A three-helix minibinder against a Bacteroidota cAMP regulatory protein

The starting design was a 64-residue minibinder that laid three helices across the helices and loops of its target, a cAMP regulatory protein from Bacteroidota. None of these binders was made or assayed, so all structures and outcomes are predictions.

Target sequence: MLFDYPILKECPVFKGLTFEEINALFKQVHFQVKRYPDDHLVACAGDRVDHLMIVLSGSVKGEMMDFSGKTIKIEDIEAPKPVAIAFLFGRNNRYPVNVVSNKHSELLIVPKESVLKLFNKNETILLNYLNTISNRSQFLSQKIKFLSFQTVKGKIANYMLQIRQEDSMHLTLPLSQSQMGELFGVARPSIGRAMRELHNDGIVRANGKEIEILNIQKLKECLV

Starting binder: SEEERLEDLKEEAKELLVELGKKSKNIAEYPDLIESMIYILEESDSIEEVETGIRILKEKLAEQ

Predicted structure:
């Protein structure tokens, strides 16, 4: 019974509901509580996602593995956060990572059918679910765009596009590589390497400060 | 130096992450990888951790 888990009112999915309202809703749907010991595999990457999981106590982590068997840790998921919330619906219904318990953990397991019933019974749950997914997608899109401007290649591309006159494919850089390094806050050798990459990829041709843009679309794509 | 190597590796990881974002038709396909790599770029001092992230990014790009 969920009486033992008042922390659920802090779950993003149930934001704005009282614990009593959450309990009343869960009396009307099928769910399970599963318990995992330390360092236990909860879900494998590539396995089908057919239920929503919410951490009730303890914590889990995501792990992604390279071909050599070395891993990077994906964010710890603490109570009362949901696991794999973006993968229950849509086209890609597979765990993107292994899910492993960090310590003894208890998880609320809600079949997809039960989640749909909860949506029908309470509009706040539906809106919270949609907003959680939508906000994460918007944040990640903004971060990737921002990161494209933070690459050395992206900084150079943005600078060239800013000084380019009237759609000309020819421009003269007003700064040396050392001066561009100072402007962008990067070492001069990094400017040199990025300029060589743009040249070798057929995006520009550089002769000193004289630049010919060979592929304007690929130059713009350094930023997107 | 190790500090310079770490910076070079983080620059490579940034470029790969941006490329993955561009080639993915739906950014939500890799939300956990993207978030983890952002954390690594911002907080990690581990060459091995950055190298592992780079290999995973390359593997995902090859699947495109």
């Amino acid at each position: 019974m969920l009486f033992d888990y008042p922390i659920l009112k802090e779950c993003p999915v149930f934001k704005g509901l009282t614990f009593e309202e959450i309990n009343a809703l869960f009396k009307q749907v099928h769910f399970q509580v599963k318990r995992y010991p330390d360092d236990h595999l909860v879900a494998c990457a590539g396995d089908r996602v057919d239920h929503l999981m919410i951490v009730l106590s303890g914590s889990v982590k995501g792990e992604m593995m390279d071909f050599s068997g070395k891993t990077i840790k994906i964010e710890d998921i603490e109570a009362p956060k949901p696991v794999a919330i973006a993968f229950l619906f849509g086209r890609n219904n597979r765990y993107p990572v292994n899910v492993v318990s960090n310590k003894h953990s208890e998880l609320l397991i809600v079949p997809k059918e039960s989640v749909l019933k909860l949506f029908n019974k309470n509009e706040t749950i539906l809106l919270n679910y949609l907003n959680t997914i939508s906000n994460r997608s918007q944040f990640l899109s903004q971060k990737i765009k921002f990161l494209s401007f933070q690459t050395v290649k992206g900084k150079i591309a943005n600078y060239m596009l800013q000084i380019r006159q009237e759609d000309s494919m020819h421009l003269t850089l007003p700064l040396s590589q050392s001066q561009m390094g100072e402007l962008f806050g990067v070492a001069r050798p990094s400017i040199g390497r990025a300029m060589r990459e743009l040249h070798n990829d057929g995006i520009v041709r550089a002769n000193g400060k004289e630049i010919e843009i060979l592929n304007i679309q690929k130059l713009k794509e350094c930023l997107v | 130096s190790e500090e310079e190597r770490l910076e070079d590796l983080k620059e490579e990881a940034k470029e790969l992450l941006v490329e993955l974002g561009k080639k993915s038709k739906n950014i939500a396909e890799y939300p956990d990888l993207i978030e983890s790599m952002i954390y690594i770029l911002e907080e990690s001092d581990s060459i091995e951790e950055v190298e592992t992230g780079i290999r995973i990014l390359k593997e995902k790009l090859a699947e495109q």

The binder's first helix ran along target residues Leu147 to Val152, its second covered Arg136 to Ile144, and its third rested on the loop from Met64 to Ile72. Each variant was built on the baseline, the best design up to that point, and compared with it.

The first variant, Glu42His, replaced a binder glutamate that formed a salt bridge with target Lys143. Predicted affinity fell. The binder could not be placed reliably, perhaps because a mostly neutral histidine is a poor partner for lysine.

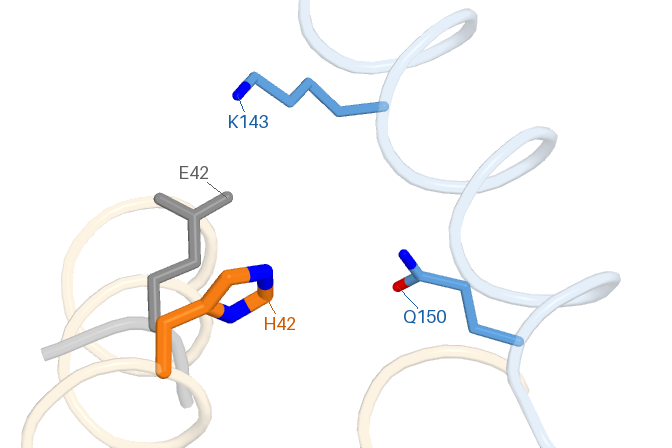
Glu42His near target Lys143 and Gln150, with the old side chain gray, the new one orange and target residues blue. The close-ups each come from a single predicted structure, whose polar contacts are dashed; the text goes by what most predictions agree on, which may be fewer bonds.

Asp32Gly removed a side chain that lay against target Ile74 and paired with Arg136. The ranking hardly moved, and the baseline stayed. Glycine only grazed those residues, suggesting that this salt bridge was dispensable.

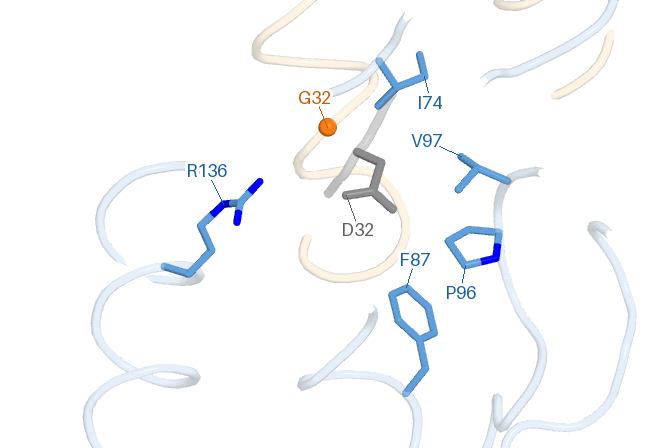
Asp32Gly with target Ile74, Phe87, Pro96, Val97 and Arg136.

Lys14Leu changed a first-helix lysine resting on target Leu147, Gln150 and Thr151. It was computed to be strongly unfavorable. No dependable binding position emerged, leaving the cause unclear.

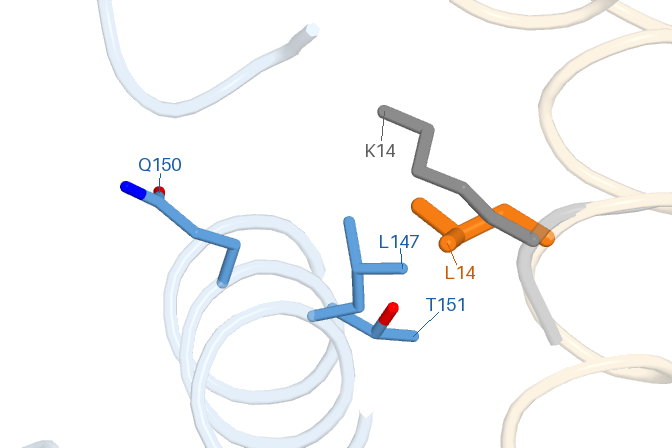
Lys14Leu beside target Leu147, Gln150 and Thr151.

Glu11Pro + Glu59Asp altered two glutamates that hydrogen-bonded to the target backbone, Glu11 at Val152 and Glu59 at Phe67. The pair ranked lower, and its placement was uncertain. Proline can disrupt a helix and aspartate has a shorter reach, so either could have been responsible.

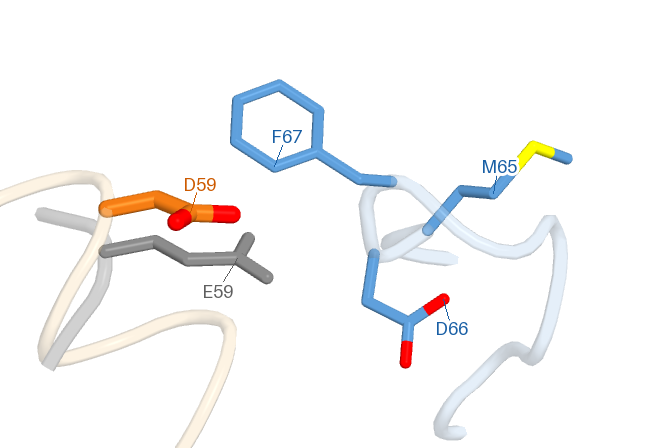
Glu59Asp beside target Met65, Asp66 and Phe67.

Pro31Ala replaced a second-helix proline that touched target Phe87 and Arg136. Predicted affinity rose sharply, and this became the baseline. Ala31 sat against Arg136 and Leu140, while binder Glu29 gained contact with Phe87 and Asn92. The more flexible backbone probably let this stretch settle better onto the target.

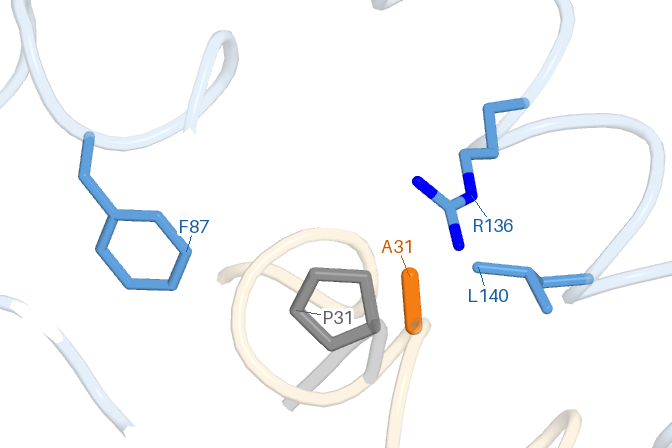
Pro31Ala with target Phe87, Arg136 and Leu140.

Asp32Leu returned to the aspartate that met target Ile74 and Arg136. This variant underperformed in silico. Leucine touched Ile74 and Val97 but gave up the salt bridge. Since glycine had been tolerated, the likelier problem was hydrophobic bulk beside a charged arginine.

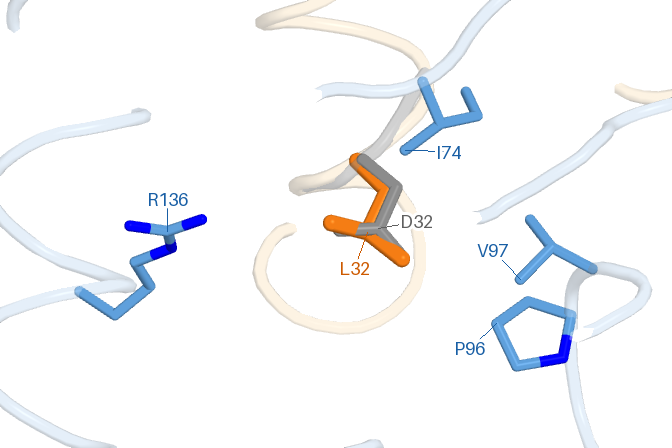
Asp32Leu among target Ile74, Pro96, Val97 and Arg136.

Glu11Leu took away the glutamate that lay on target Thr151 and Val152 and bonded to the latter's backbone. It was predicted to bind much worse. Leucine made only glancing contact, and binder Asp8 lost its salt bridge to Arg193. Glu11 seemed to anchor the helix through a hydrogen bond that a hydrocarbon side chain cannot supply.

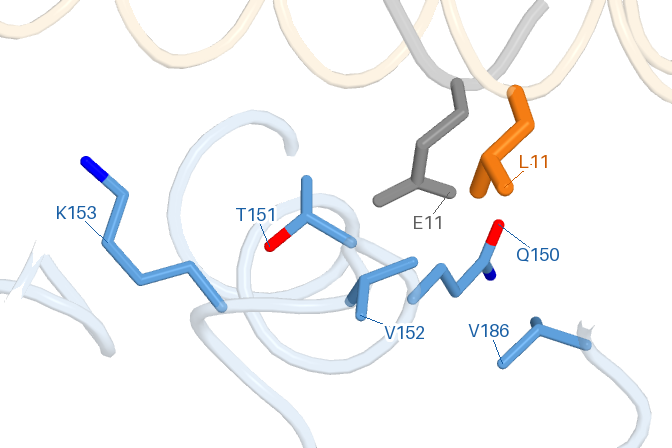
Glu11Leu near target Gln150, Thr151, Val152, Lys153 and Val186.

Asp32Pro + Glu59Gln changed both the partner of target Arg136 and the residue lying on Asp66 and Phe67. The variant ranked far lower. Gln59 preserved the glutamate's contacts, whereas Pro32 barely reached the target. Suspicion fell on proline distorting the helix, though the pair alone could not establish that.

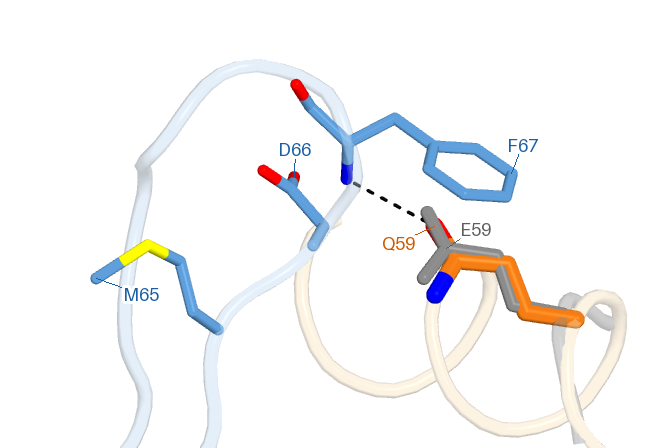
Glu59Gln with target Met65, Asp66 and Phe67.

Asp8Tyr + Glu35Lys replaced two acids, paired respectively with target Arg193 and Arg136. Predicted affinity fell steeply, and no trustworthy arrangement was found. Neither replacement could form the original salt bridge, and lysine may have repelled Arg136, but their effects could not be separated.

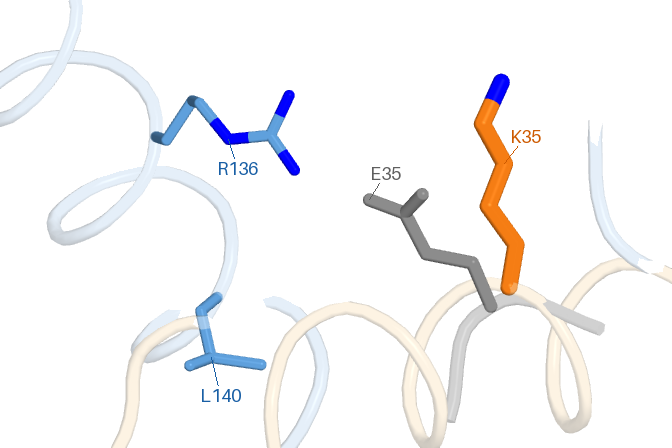
Glu35Lys beside target Arg136 and Leu140.

Lys22Glu reversed the charge of a residue that touched target Val224 and hydrogen-bonded to the backbone of Glu221. The mutation was computed to be highly unfavorable. Glu22 held no lasting contact, plausibly because a carboxylate cannot donate that hydrogen bond and is repelled by the target's acidic side chain.

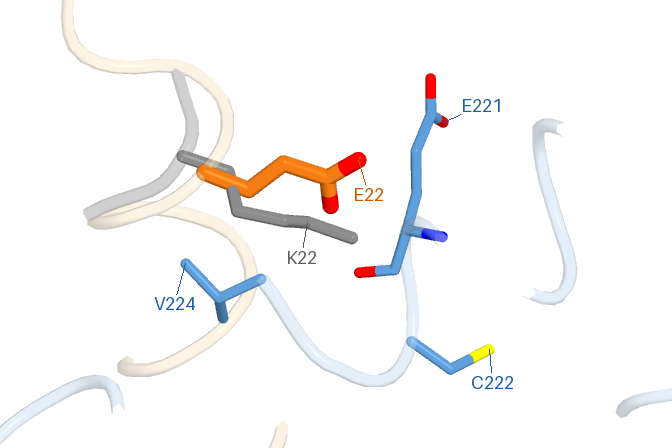
Lys22Glu near target Glu221, Cys222 and Val224.

Glu59Lys made the opposite reversal at the residue contacting target Asp66 and Phe67. It was predicted to bind worse. Lysine still touched Phe67 but lost both Asp66 and the backbone hydrogen bond. Accepting that bond apparently mattered more than offering Asp66 an opposite charge.

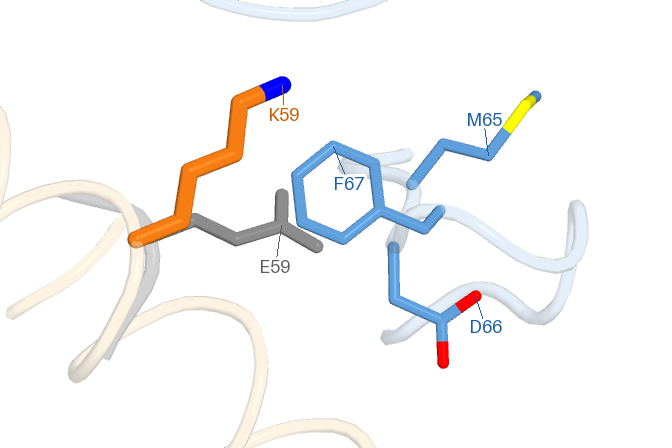
Glu59Lys beside target Met65, Asp66 and Phe67.

Lys14Leu + Ala28Leu changed a lysine that now touched target Leu147 and bonded to the Gln150 backbone, along with an alanine that only brushed Ala86, Ser137 and Leu140. The pair outperformed the baseline in silico and replaced it. Leu14 lay on Leu147, Gln150 and Thr151, and Leu28 reached Ala86, Ile133, Arg136 and Ser137. Filling that partly hydrophobic space is an attractive explanation, given how Lys14Leu had fared alone. However, that test preceded Pro31Ala, and Ala28Leu was never tried separately, so the credit belongs to the pair.

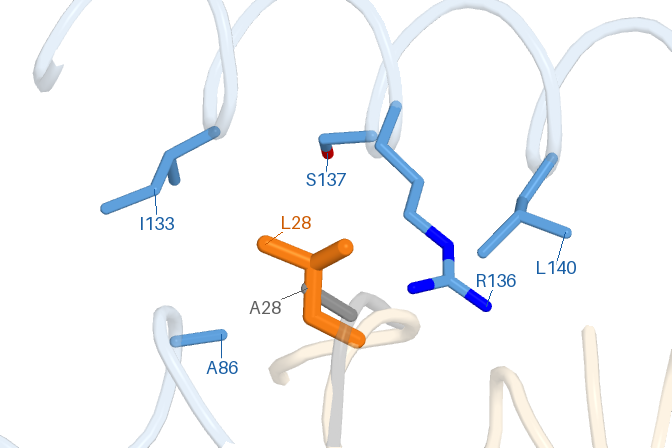
Ala28Leu among target Ala86, Ile133, Arg136, Ser137 and Leu140.

Ile34Met + Glu49Met altered an isoleucine seated on target Leu140 and Ile144 and a glutamate at the fringe of Ile72. Predicted affinity fell. Met34 kept Ile144 but lost Leu140, while Met49 remained peripheral. The branched isoleucine may have fitted this hydrophobic patch better, although neither mutation was isolated.

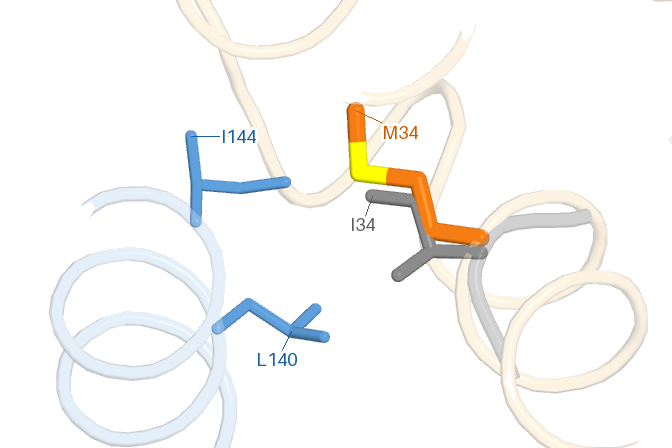
Ile34Met with target Leu140 and Ile144.

Glu15Gln + Glu29His replaced one glutamate on target Thr151, close to the like-charged Glu197, and another that touched Phe87 and hydrogen-bonded to Asn92. The variant ranked about level, so the baseline was retained. Gln15 stayed on Thr151, and His29 exchanged Asn92 for Pro96 while keeping Phe87. Reduced repulsion may have offset the lost hydrogen bond, or neither mattered much.

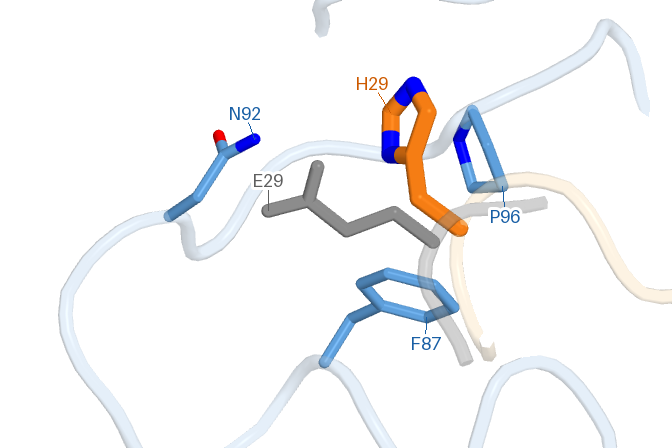
Glu29His near target Phe87, Asn92 and Pro96.

Asp8Glu + Ile38Leu modified an aspartate that by now only skimmed target Ser190 and Arg193, and an isoleucine on Lys143 and Leu147. These conservative mutations were computed to be unfavorable. Leu38 kept the same partners, Glu8 touched Pro189, and binder Glu11 traded its bond to Val152 for one to Ser190. That shifted anchor might explain the loss, but it could not be assigned to either mutation.

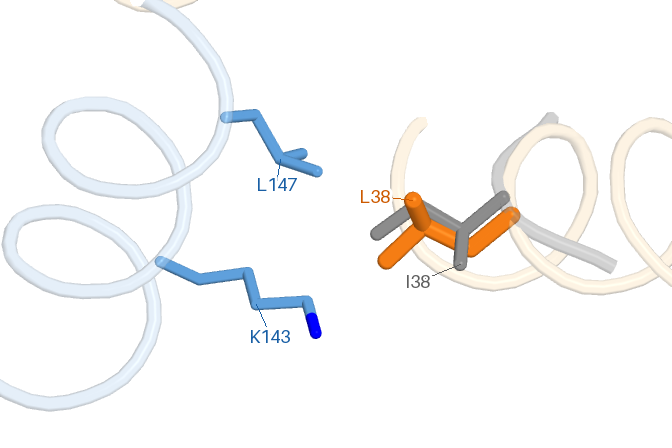
Ile38Leu beside target Lys143 and Leu147.

Glu59Gln, on its own, neutralized the glutamate lying on target Asp66 and Phe67. Predicted affinity was essentially unchanged, and the baseline stood. Glutamine kept both contacts and the backbone hydrogen bond, so the charge appeared unnecessary. This also strengthened the case against Pro32 in the earlier pairing.

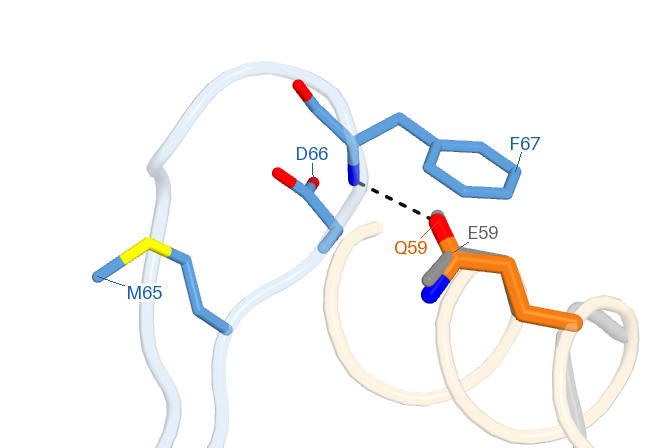
Glu59Gln alongside target Met65, Asp66 and Phe67.

The best design overall carried Lys14Leu + Ala28Leu + Pro31Ala. It ranked far higher than the start, with a confidently modelled interface.

Final binder: SEEERLEDLKEEALELLVELGKKSKNILEYADLIESMIYILEESDSIEEVETGIRILKEKLAEQ

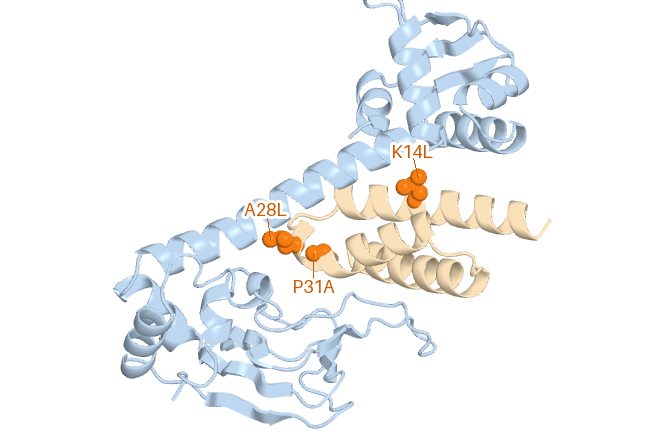
The final complex, with the target pale blue, the binder pale orange and the side chains that differ from the start as orange spheres.

For this target, the predictions favor a hydrophobic center held by well-placed polar side chains. In the binder's second helix, that means alanine at 31, leucine at 28 (supported only together with leucine at 14), and probably isoleucines at 34 and 38 over target Leu140, Ile144 and Leu147. Binder Thr52 and Ile56 covered the target loop around Asp66 and Ile72, but were never varied.

Around that center, the predictions favor bonds to the target backbone: binder Glu11 to Val152, Lys22 to Glu221, and glutamate or glutamine at 59 to Phe67. They also lean toward keeping acids at 42 and, less certainly, 35, facing target Lys143 and Arg136. They argue against charge reversal at 22 or 59, leucine at 11 or 32, and proline at 31 and probably 32.